The target is the divalent-cation tolerance protein CutA.

Target sequence: MKEYIIAITTCPEAESYKLAQILVDTKVCACVNIIPSVKSVYNWKGDIITDSEAILFIKTEARFEEMLKSVITKNHSYELPEFIVLKIESGSKDYLEWISANLLMPSS

Starting binder sequence: GEESRRRRKRGGEESDEEDEAFYDELYIKFYEKELAEMFANPDADEEEIEEVMEEYIKLLKKVGADPERVRFLLVLLRRRRR

Predicted complex (target, then binder):
């Protein structure tokens, strides 16, 4: 049985479309939702930083997690890009099958 | 500040050939992992194995396979359920 995941990264808003395009073009994921205008507050090397950025919501199968991480790292502008993974517990059959059909080696 | 999440040195230091090599190696490693898992699984779909083998061989021909990868391929071919 296939396992589906959402991977999450953040990036400068100006770079979000290009990064999303690369991810879909390499077939390491089926879909990227871009959530713009995100305010981030975090500690970075001892300072509290406030940023405006975008969140990328990336839908794929669990078997692509490492490949997806590599493509993100290759193309991301941050020194330490966010990469976290949420397991998709369930979803509509047709939608999950659509995810699988749009990845490298789509299921028959 | 403007310098949140310190950026890496500017991207694009790599040539088009270096980028192509990166993706070729990435796909090769992905296929090797998939093949190893499928050969270890007695329930693996034979048609799916054939598709992955085809793509893997195509990439090896493109990049000029090193001895370790030729050895890996020969092991797979000998262990193949045909």
């Amino acid at each position: 049985m296939k396992e589906y995941i959402i991977a999450i990264t953040t990036c400068p808003e100006a770079e979000s479309y290009k990064l999303a395009q690369i991810l879909v073009d390499t077939k390491v994921c089926a879909c990227v939702n871009i959530i713009p205008s995100v305010k981030s507050v975090y500690n970075w090397k001892g300072d509290i930083i406030t940023d405006s950025e975008a969140i990328l919501f990336i839908k794929t199968e669990a078997r692509f997690e490492e490949m997806l991480k590599s493509v993100i790292t290759k193309n991301h502008s941050y020194e330490l890009p966010e990469f976290i993974v949420l397991k998709i517990e369930s979803g509509s059959k047709d939608y999950l099958e659509w995810i699988s059909a749009n990845l490298l080696m789509p299921s028959s | 500040g403007e310098e949140s999440r310190r950026r890496r040195k500017r991207g694009g230091e790599e040539s088009d050939e270096e980028d192509e090599a990166f993706y070729d190696e990435l796909y090769i490693k992905f296929y090797e992992k998939e093949l190893a898992e499928m050969f270890a699984n007695p329930d693996a779909d034979e048609e799916e194995i054939e598709e992955v083998m085809e793509e893997y061989i195509k990439l090896l021909k493109k990049v000029g396979a090193d001895p370790e990868r030729v050895r890996f391929l020969l092991v797979l071919l000998r262990r193949r359920r045909r």

All structures and effects described here are computed predictions rather than measurements, and real binding may differ.

## Trial 1: Glu3 and Tyr31

With Glu3 to Arg and Tyr31 to Trp, the binder is expected to bind about as well as the starting design. Position 3 has no lasting contact in either form. Trp31 rests against the target's Leu104 and Met105, as tyrosine does, so the larger ring finds no new partner, while the binder's Phe30 loses touch with Met105. Neither replacement is kept.

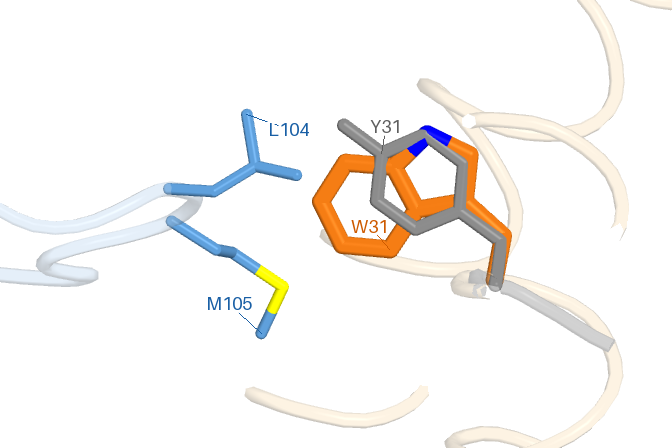
Tyr31 to Trp beside Leu104 and Met105, with the old side chain gray, the new one orange and target residues blue. These views use one predicted model apiece and draw its polar contacts as dashes; the text follows the consensus of the predictions, so the two can differ.

## Trial 2: Ser4 and Phe72

Ser4 to Ala and Phe72 to Lys leave the expected binding essentially unchanged. Ser4 has no stable partner, and Ala4 only grazes the target's Trp44, Lys45 and Glu79. Position 72 stays out of the interface whether aromatic or charged.

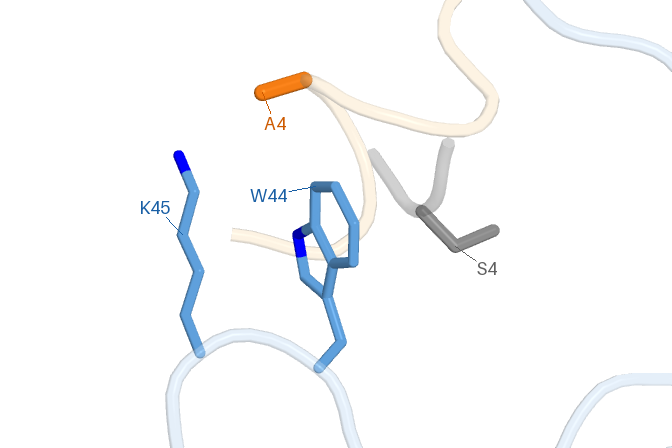
Ser4 to Ala near target Trp44 and Lys45, with the old binder superimposed on the new pose.

## Trial 3: Glu14 and Phe22

Combining Glu14 to Arg with Phe22 to Leu is expected to give a weaker binder. Glu14 forms a salt bridge with the target's Lys74, whereas arginine sets like charges side by side. Leu22 still meets Lys74 but loses phenylalanine's contact with target Ser70, and other packing on Met67 and Met105 of the target thins. Either replacement could be responsible.

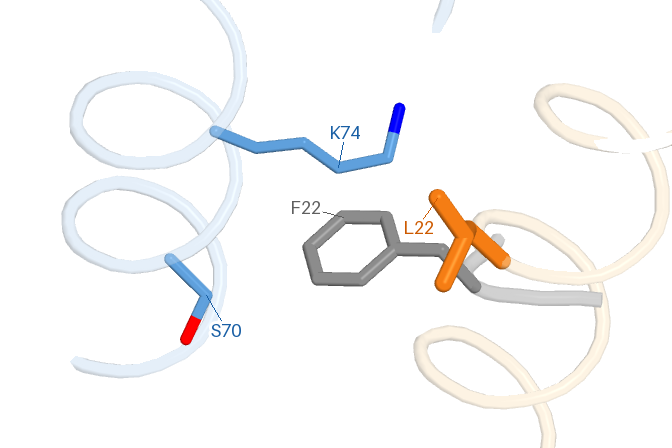
Phe22 to Leu beside target Ser70 and Lys74.

## Trial 4: Arg7 and Tyr23

The variant carrying Arg7 to Lys and Tyr23 to Leu is expected to be a weaker binder. Where Arg7 only brushes the target, Lys7 pairs with its Glu15 and leans on its Ser77. The loss therefore probably comes from position 23: leucine retains contact with target Thr26 but gives up Val71 and, lacking a hydroxyl, the hydrogen bond to Asn75.

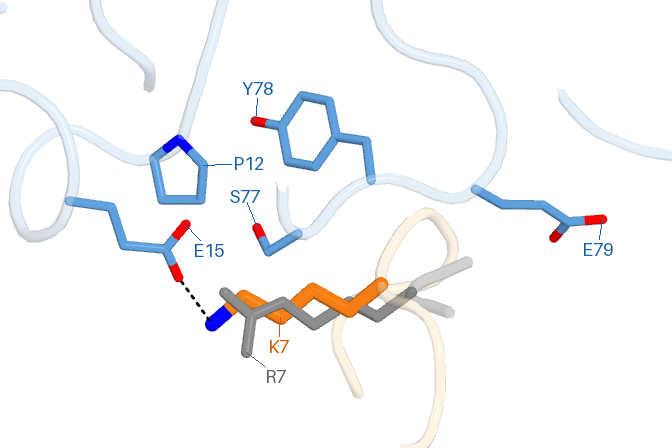
Arg7 to Lys among target Pro12, Glu15, Ser77, Tyr78 and Glu79.

## Trial 5: Arg6 and Phe22

No appreciable change in binding is expected from Arg6 to Ala with Phe22 to Tyr. Position 6 exchanges contact with the target's Trp44 and a backbone hydrogen bond to Glu79 for packing against Tyr78. Tyr22 keeps an aromatic ring on target Lys74 and hydrogen-bonds to the backbone of Ser70, a residue that phenylalanine simply rests against.

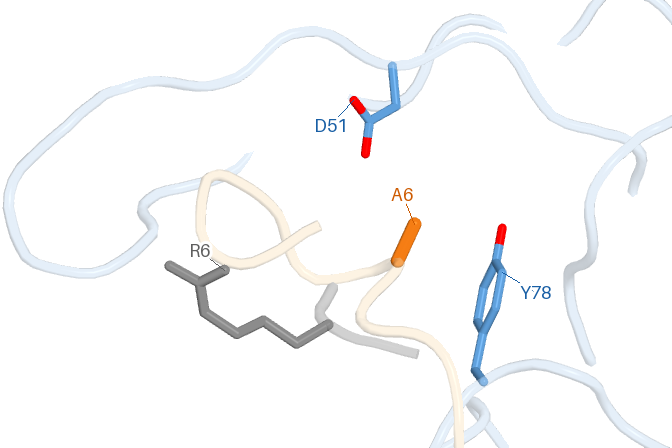
Arg6 to Ala near target Asp51 and Tyr78, with the old binder superimposed on the new pose.

## Trial 6: Arg8 and Leu26

Arg8 to Phe and Leu26 to Pro are expected to make a far weaker binder. The variant cannot be placed reliably, so only the old contacts offer clues. Arg8 hydrogen-bonds to the target backbone at Thr73, His76 and Ser77, and Leu26 lies against target Met67 and Ser70. Phenylalanine has no side-chain donors, and proline may distort the binder's second helix, but their effects cannot be separated.

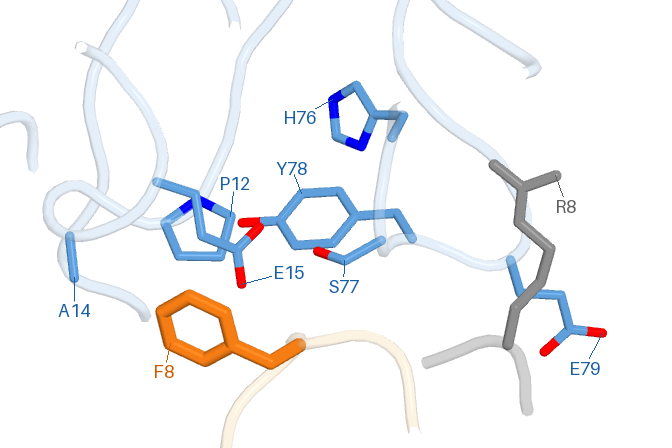
Arg8 to Phe near target Glu15, His76, Ser77 and Tyr78, with the variant superimposed on the earlier design's pose.

## Trial 7: Gly1 and Phe22

After Gly1 to His and Phe22 to Thr, the expectation is a weaker binder. Position 1 remains free of lasting contacts, which points to position 22. The small, branched threonine touches target Lys74 but not Ser70, and the binder's Glu14 loses its salt bridge to Lys74. A broad ring may help hold that lysine in place.

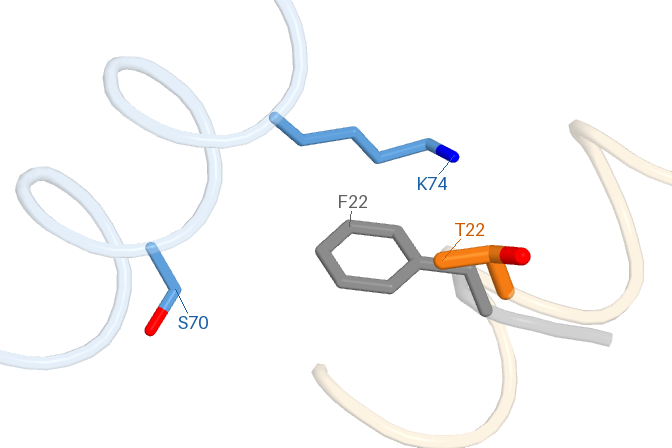
Phe22 to Thr beside target Ser70 and Lys74.

## Trial 8: Arg6 and Glu34

Arg6 to Tyr together with Glu34 to Arg is expected to yield a weaker binder. Glu34 pairs with the target's Arg63 and touches Met105; arginine loses both interactions and brings positive charge close to Arg63. Tyr6 trades target Trp44 and Glu79 for Tyr78, much as the tolerated alanine does, so the charge reversal is the likelier cause.

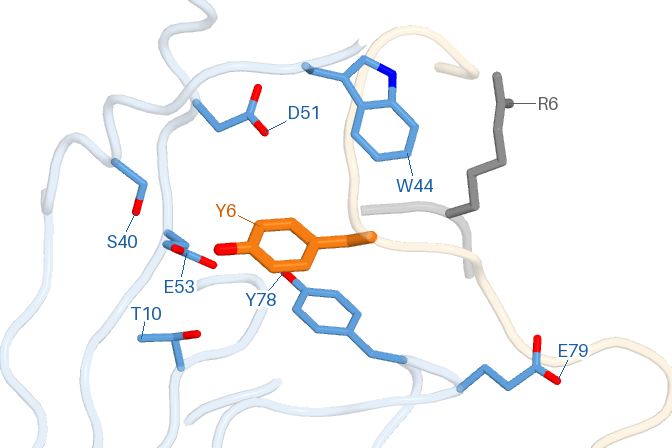
Arg6 to Tyr among target Trp44, Asp51, Glu53, Tyr78 and Glu79.

## Trial 9: Arg8 and Glu20

With Arg8 to Lys and Glu20 to Arg, expected binding stays about level. Lysine, also a positively charged donor, preserves the hydrogen bonds to the target backbone at Thr73, His76 and Ser77. It adds packing against Ser77 and Tyr78 without evident benefit. Position 20 has no steady partner before or after.

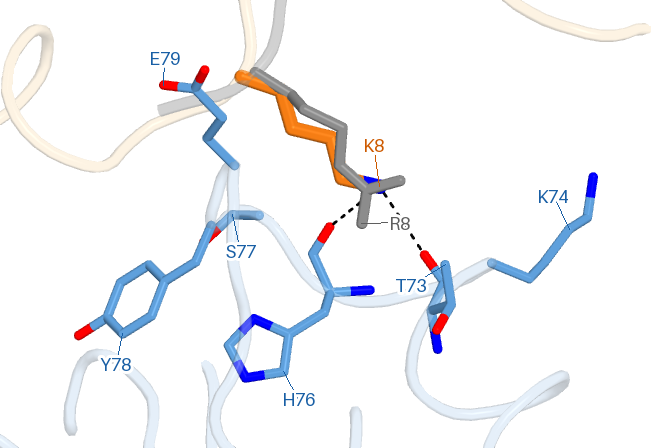
Arg8 to Lys beside target Thr73, His76, Ser77 and Tyr78.

## Trial 10: Ser4 and Leu26

The pairing of Ser4 to Trp and Leu26 to Tyr is expected to be a much weaker binder. No dependable bound arrangement emerges. Ser4 has no stable contact to lose, whereas Leu26 fits against target Met67 and Ser70, where tyrosine may be too bulky. That reading agrees with the proline result, although Trp4 could also interfere.

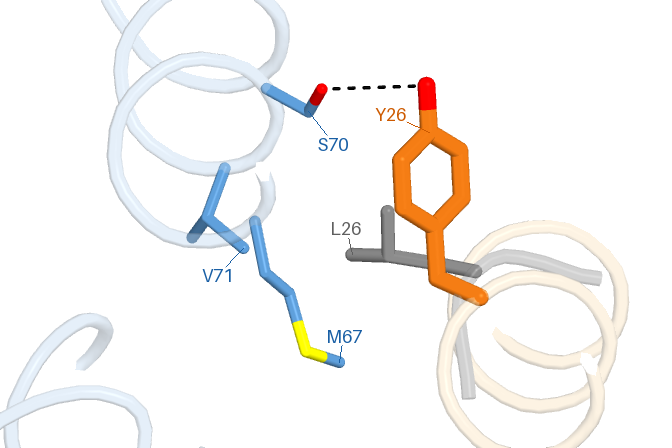
Leu26 to Tyr beside target Met67, Ser70 and Val71.

## Trial 11: Ser4 and Arg6

Ser4 to Ala and Arg6 to Lys give a binder of similar expected strength. Ala4 merely skims the target's Trp44. Lys6 leaves target Trp44 and Glu79 to form a salt bridge with Glu53 and lie against Tyr78. This acidic, aromatic patch seems to offer several comparable arrangements.

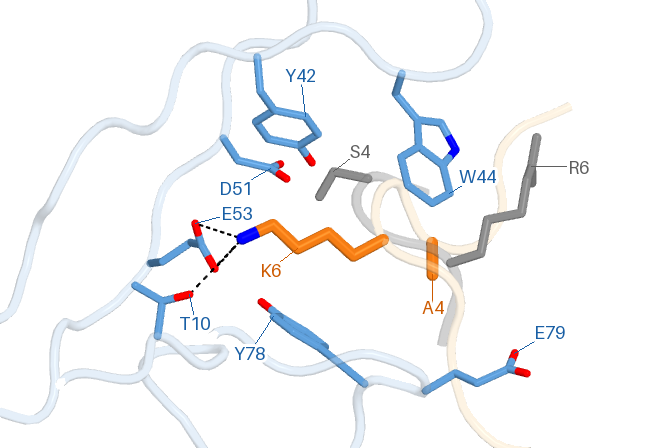
Arg6 to Lys and Ser4 to Ala near target Trp44, Glu53, Tyr78 and Glu79.

## Trial 12: Arg5 and Phe30

From Arg5 to Tyr and Phe30 to Arg, a weaker binder is expected. Tyr5 keeps contact with target Tyr42 and adds Trp44. Phe30 sits among the target's nonpolar Phe64, Met67, Leu104 and Met105; arginine loses Leu104, though it hydrogen-bonds to the backbone of Arg63. Placing a charge in this hydrophobic patch probably costs more than the new contacts return.

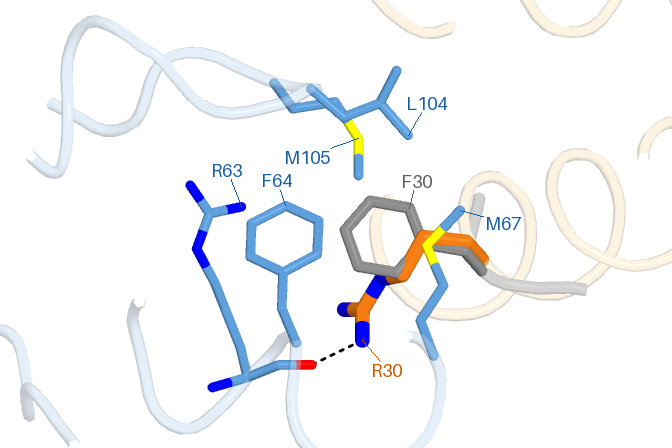
Phe30 to Arg among target Arg63, Phe64, Met67, Leu104 and Met105.

## Trial 13: Asp19 and Phe22

With Asp19 to Arg and Phe22 to Trp, the variant is expected to be a stronger binder than the starting design. Position 19 exchanges a salt bridge to target Lys74 for a hydrogen bond to Asn75. Trp22 covers target Ser70 and Lys74 as phenylalanine does, while the binder's Leu26 comes away from Ser70. The broader ring, the new hydrogen bond or both may account for the gain. Both replacements are carried forward in the best design so far.

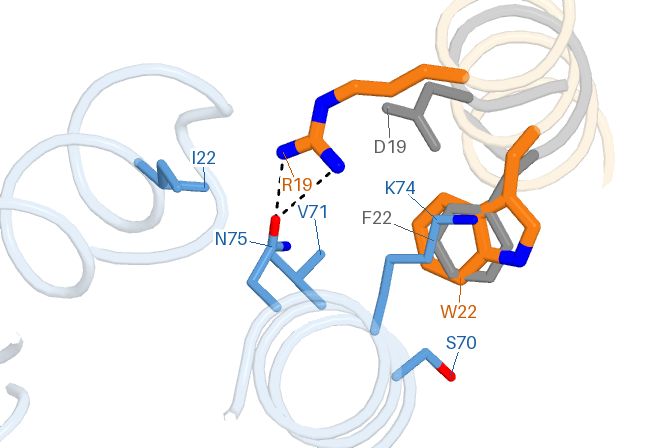
Phe22 to Trp and Asp19 to Arg near target Ser70, Lys74 and Asn75.

## Trial 14: Gly1 and Glu2

Adding Gly1 to Pro and Glu2 to Pro is expected to leave binding on a par with the best design so far. Only a glancing contact between Glu2 and target Trp44 disappears, and neither proline engages the target steadily. They are not kept.

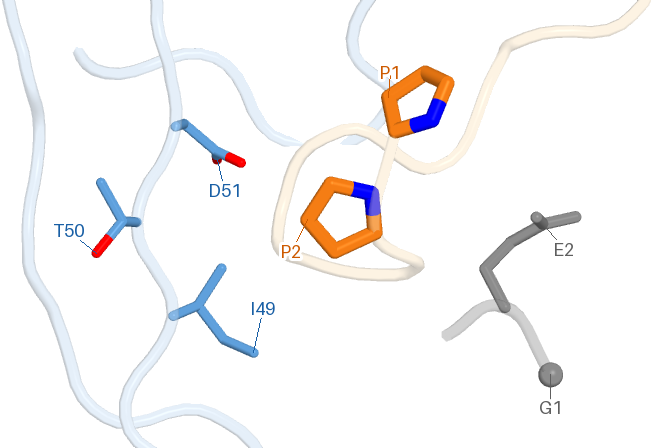
Glu2 to Pro and Gly1 to Pro near target Ile49, Thr50 and Asp51, with the old binder superimposed on the new pose.

## Trial 15: Tyr31 and Lys58

Tyr31 to Trp and Lys58 to Arg are expected to produce a stronger binder. Trp31 retains target Leu104 and Met105 and now reaches Pro106. Glu51, Val52 and Glu55 in the binder's third helix also settle against Pro106, while its Phe30, Glu34 and Val52 release Met105. Position 58 has no lasting target contact in either form.

The packing around Pro106 plausibly explains the gain. However, Trp31 brings neither that contact nor an improvement in trial 1, so its effect appears to depend on the accompanying sequence. This variant becomes the best design so far.

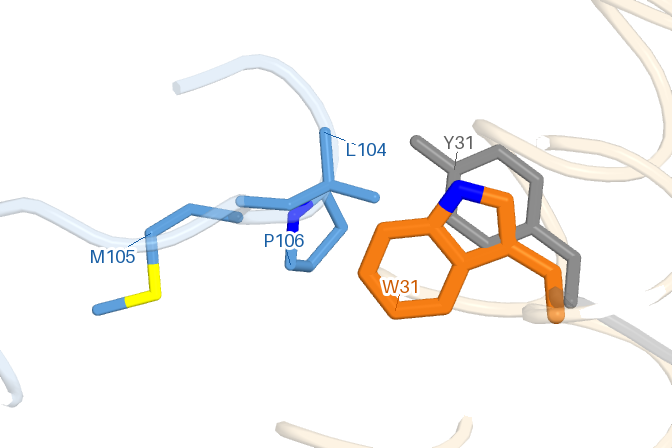
Tyr31 to Trp beside target Leu104, Met105 and Pro106.

## Trial 16: Glu2 and Tyr23

With Glu2 to Asp and Tyr23 to Trp, a far weaker binder than the best design so far is expected. Position 2 loses only its faint touch on target Trp44. Trp23 keeps target Thr26 and Val71 and adds Ile22, but the hydrogen bond to Asn75 vanishes, as does the one from the binder's Tyr27 to the Thr26 backbone. As with leucine here, nonpolar contact seems unable to substitute for tyrosine's fit and hydroxyl.

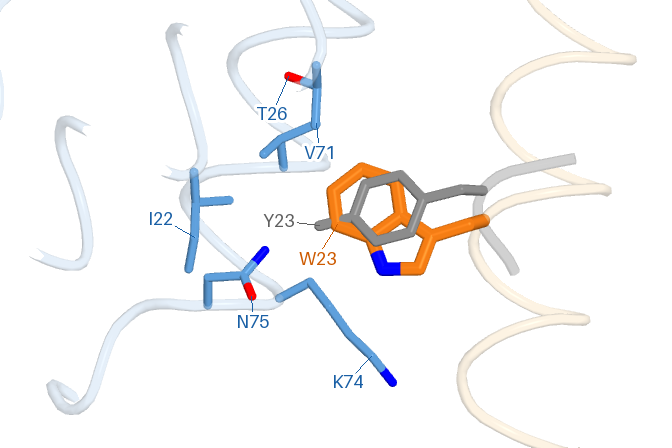
Tyr23 to Trp among target Ile22, Thr26, Val71, Lys74 and Asn75.

## What CutA asks of a binder

The best design overall comes from trial 15 and carries Asp19 to Arg, Phe22 to Trp, Tyr31 to Trp and Lys58 to Arg.

Final binder sequence: GEESRRRRKRGGEESDEEREAWYDELYIKFWEKELAEMFANPDADEEEIEEVMEEYIRLLKKVGADPERVRFLLVLLRRRRR

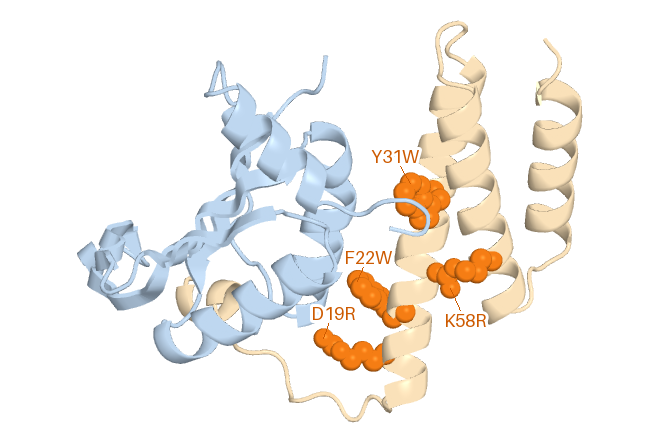
The final complex, with the target pale blue, the binder pale orange and side chains that differ from the start as orange spheres.

The predictions favor an interface carried by the binder's second helix, although paired replacements make each position's role an inference. Position 22 suits an aromatic ring over target Ser70 and Lys74, best as tryptophan accompanied by Arg19. Tyrosines at 23 and 27 combine packing with hydrogen bonds to the target's Asn75 and Thr26 backbone, respectively. Leu26 and Phe30 supply nonpolar surface around target Met67, and Trp31 appears useful when it joins the third helix against target Pro106. Acidic residues at binder positions 14 and 34 complement the target's Lys74 and Arg63.

The binder's first few residues tolerate several replacements, and the basic stretch at positions 6 to 9 shifts partners: in the final design, Lys9 holds the backbone hydrogen bonds first made by Arg8. The predictions disfavor designs with positive charge at 14, 30 or 34, a smaller nonaromatic residue at 22, leucine or tryptophan at 23, and proline or tyrosine at 26.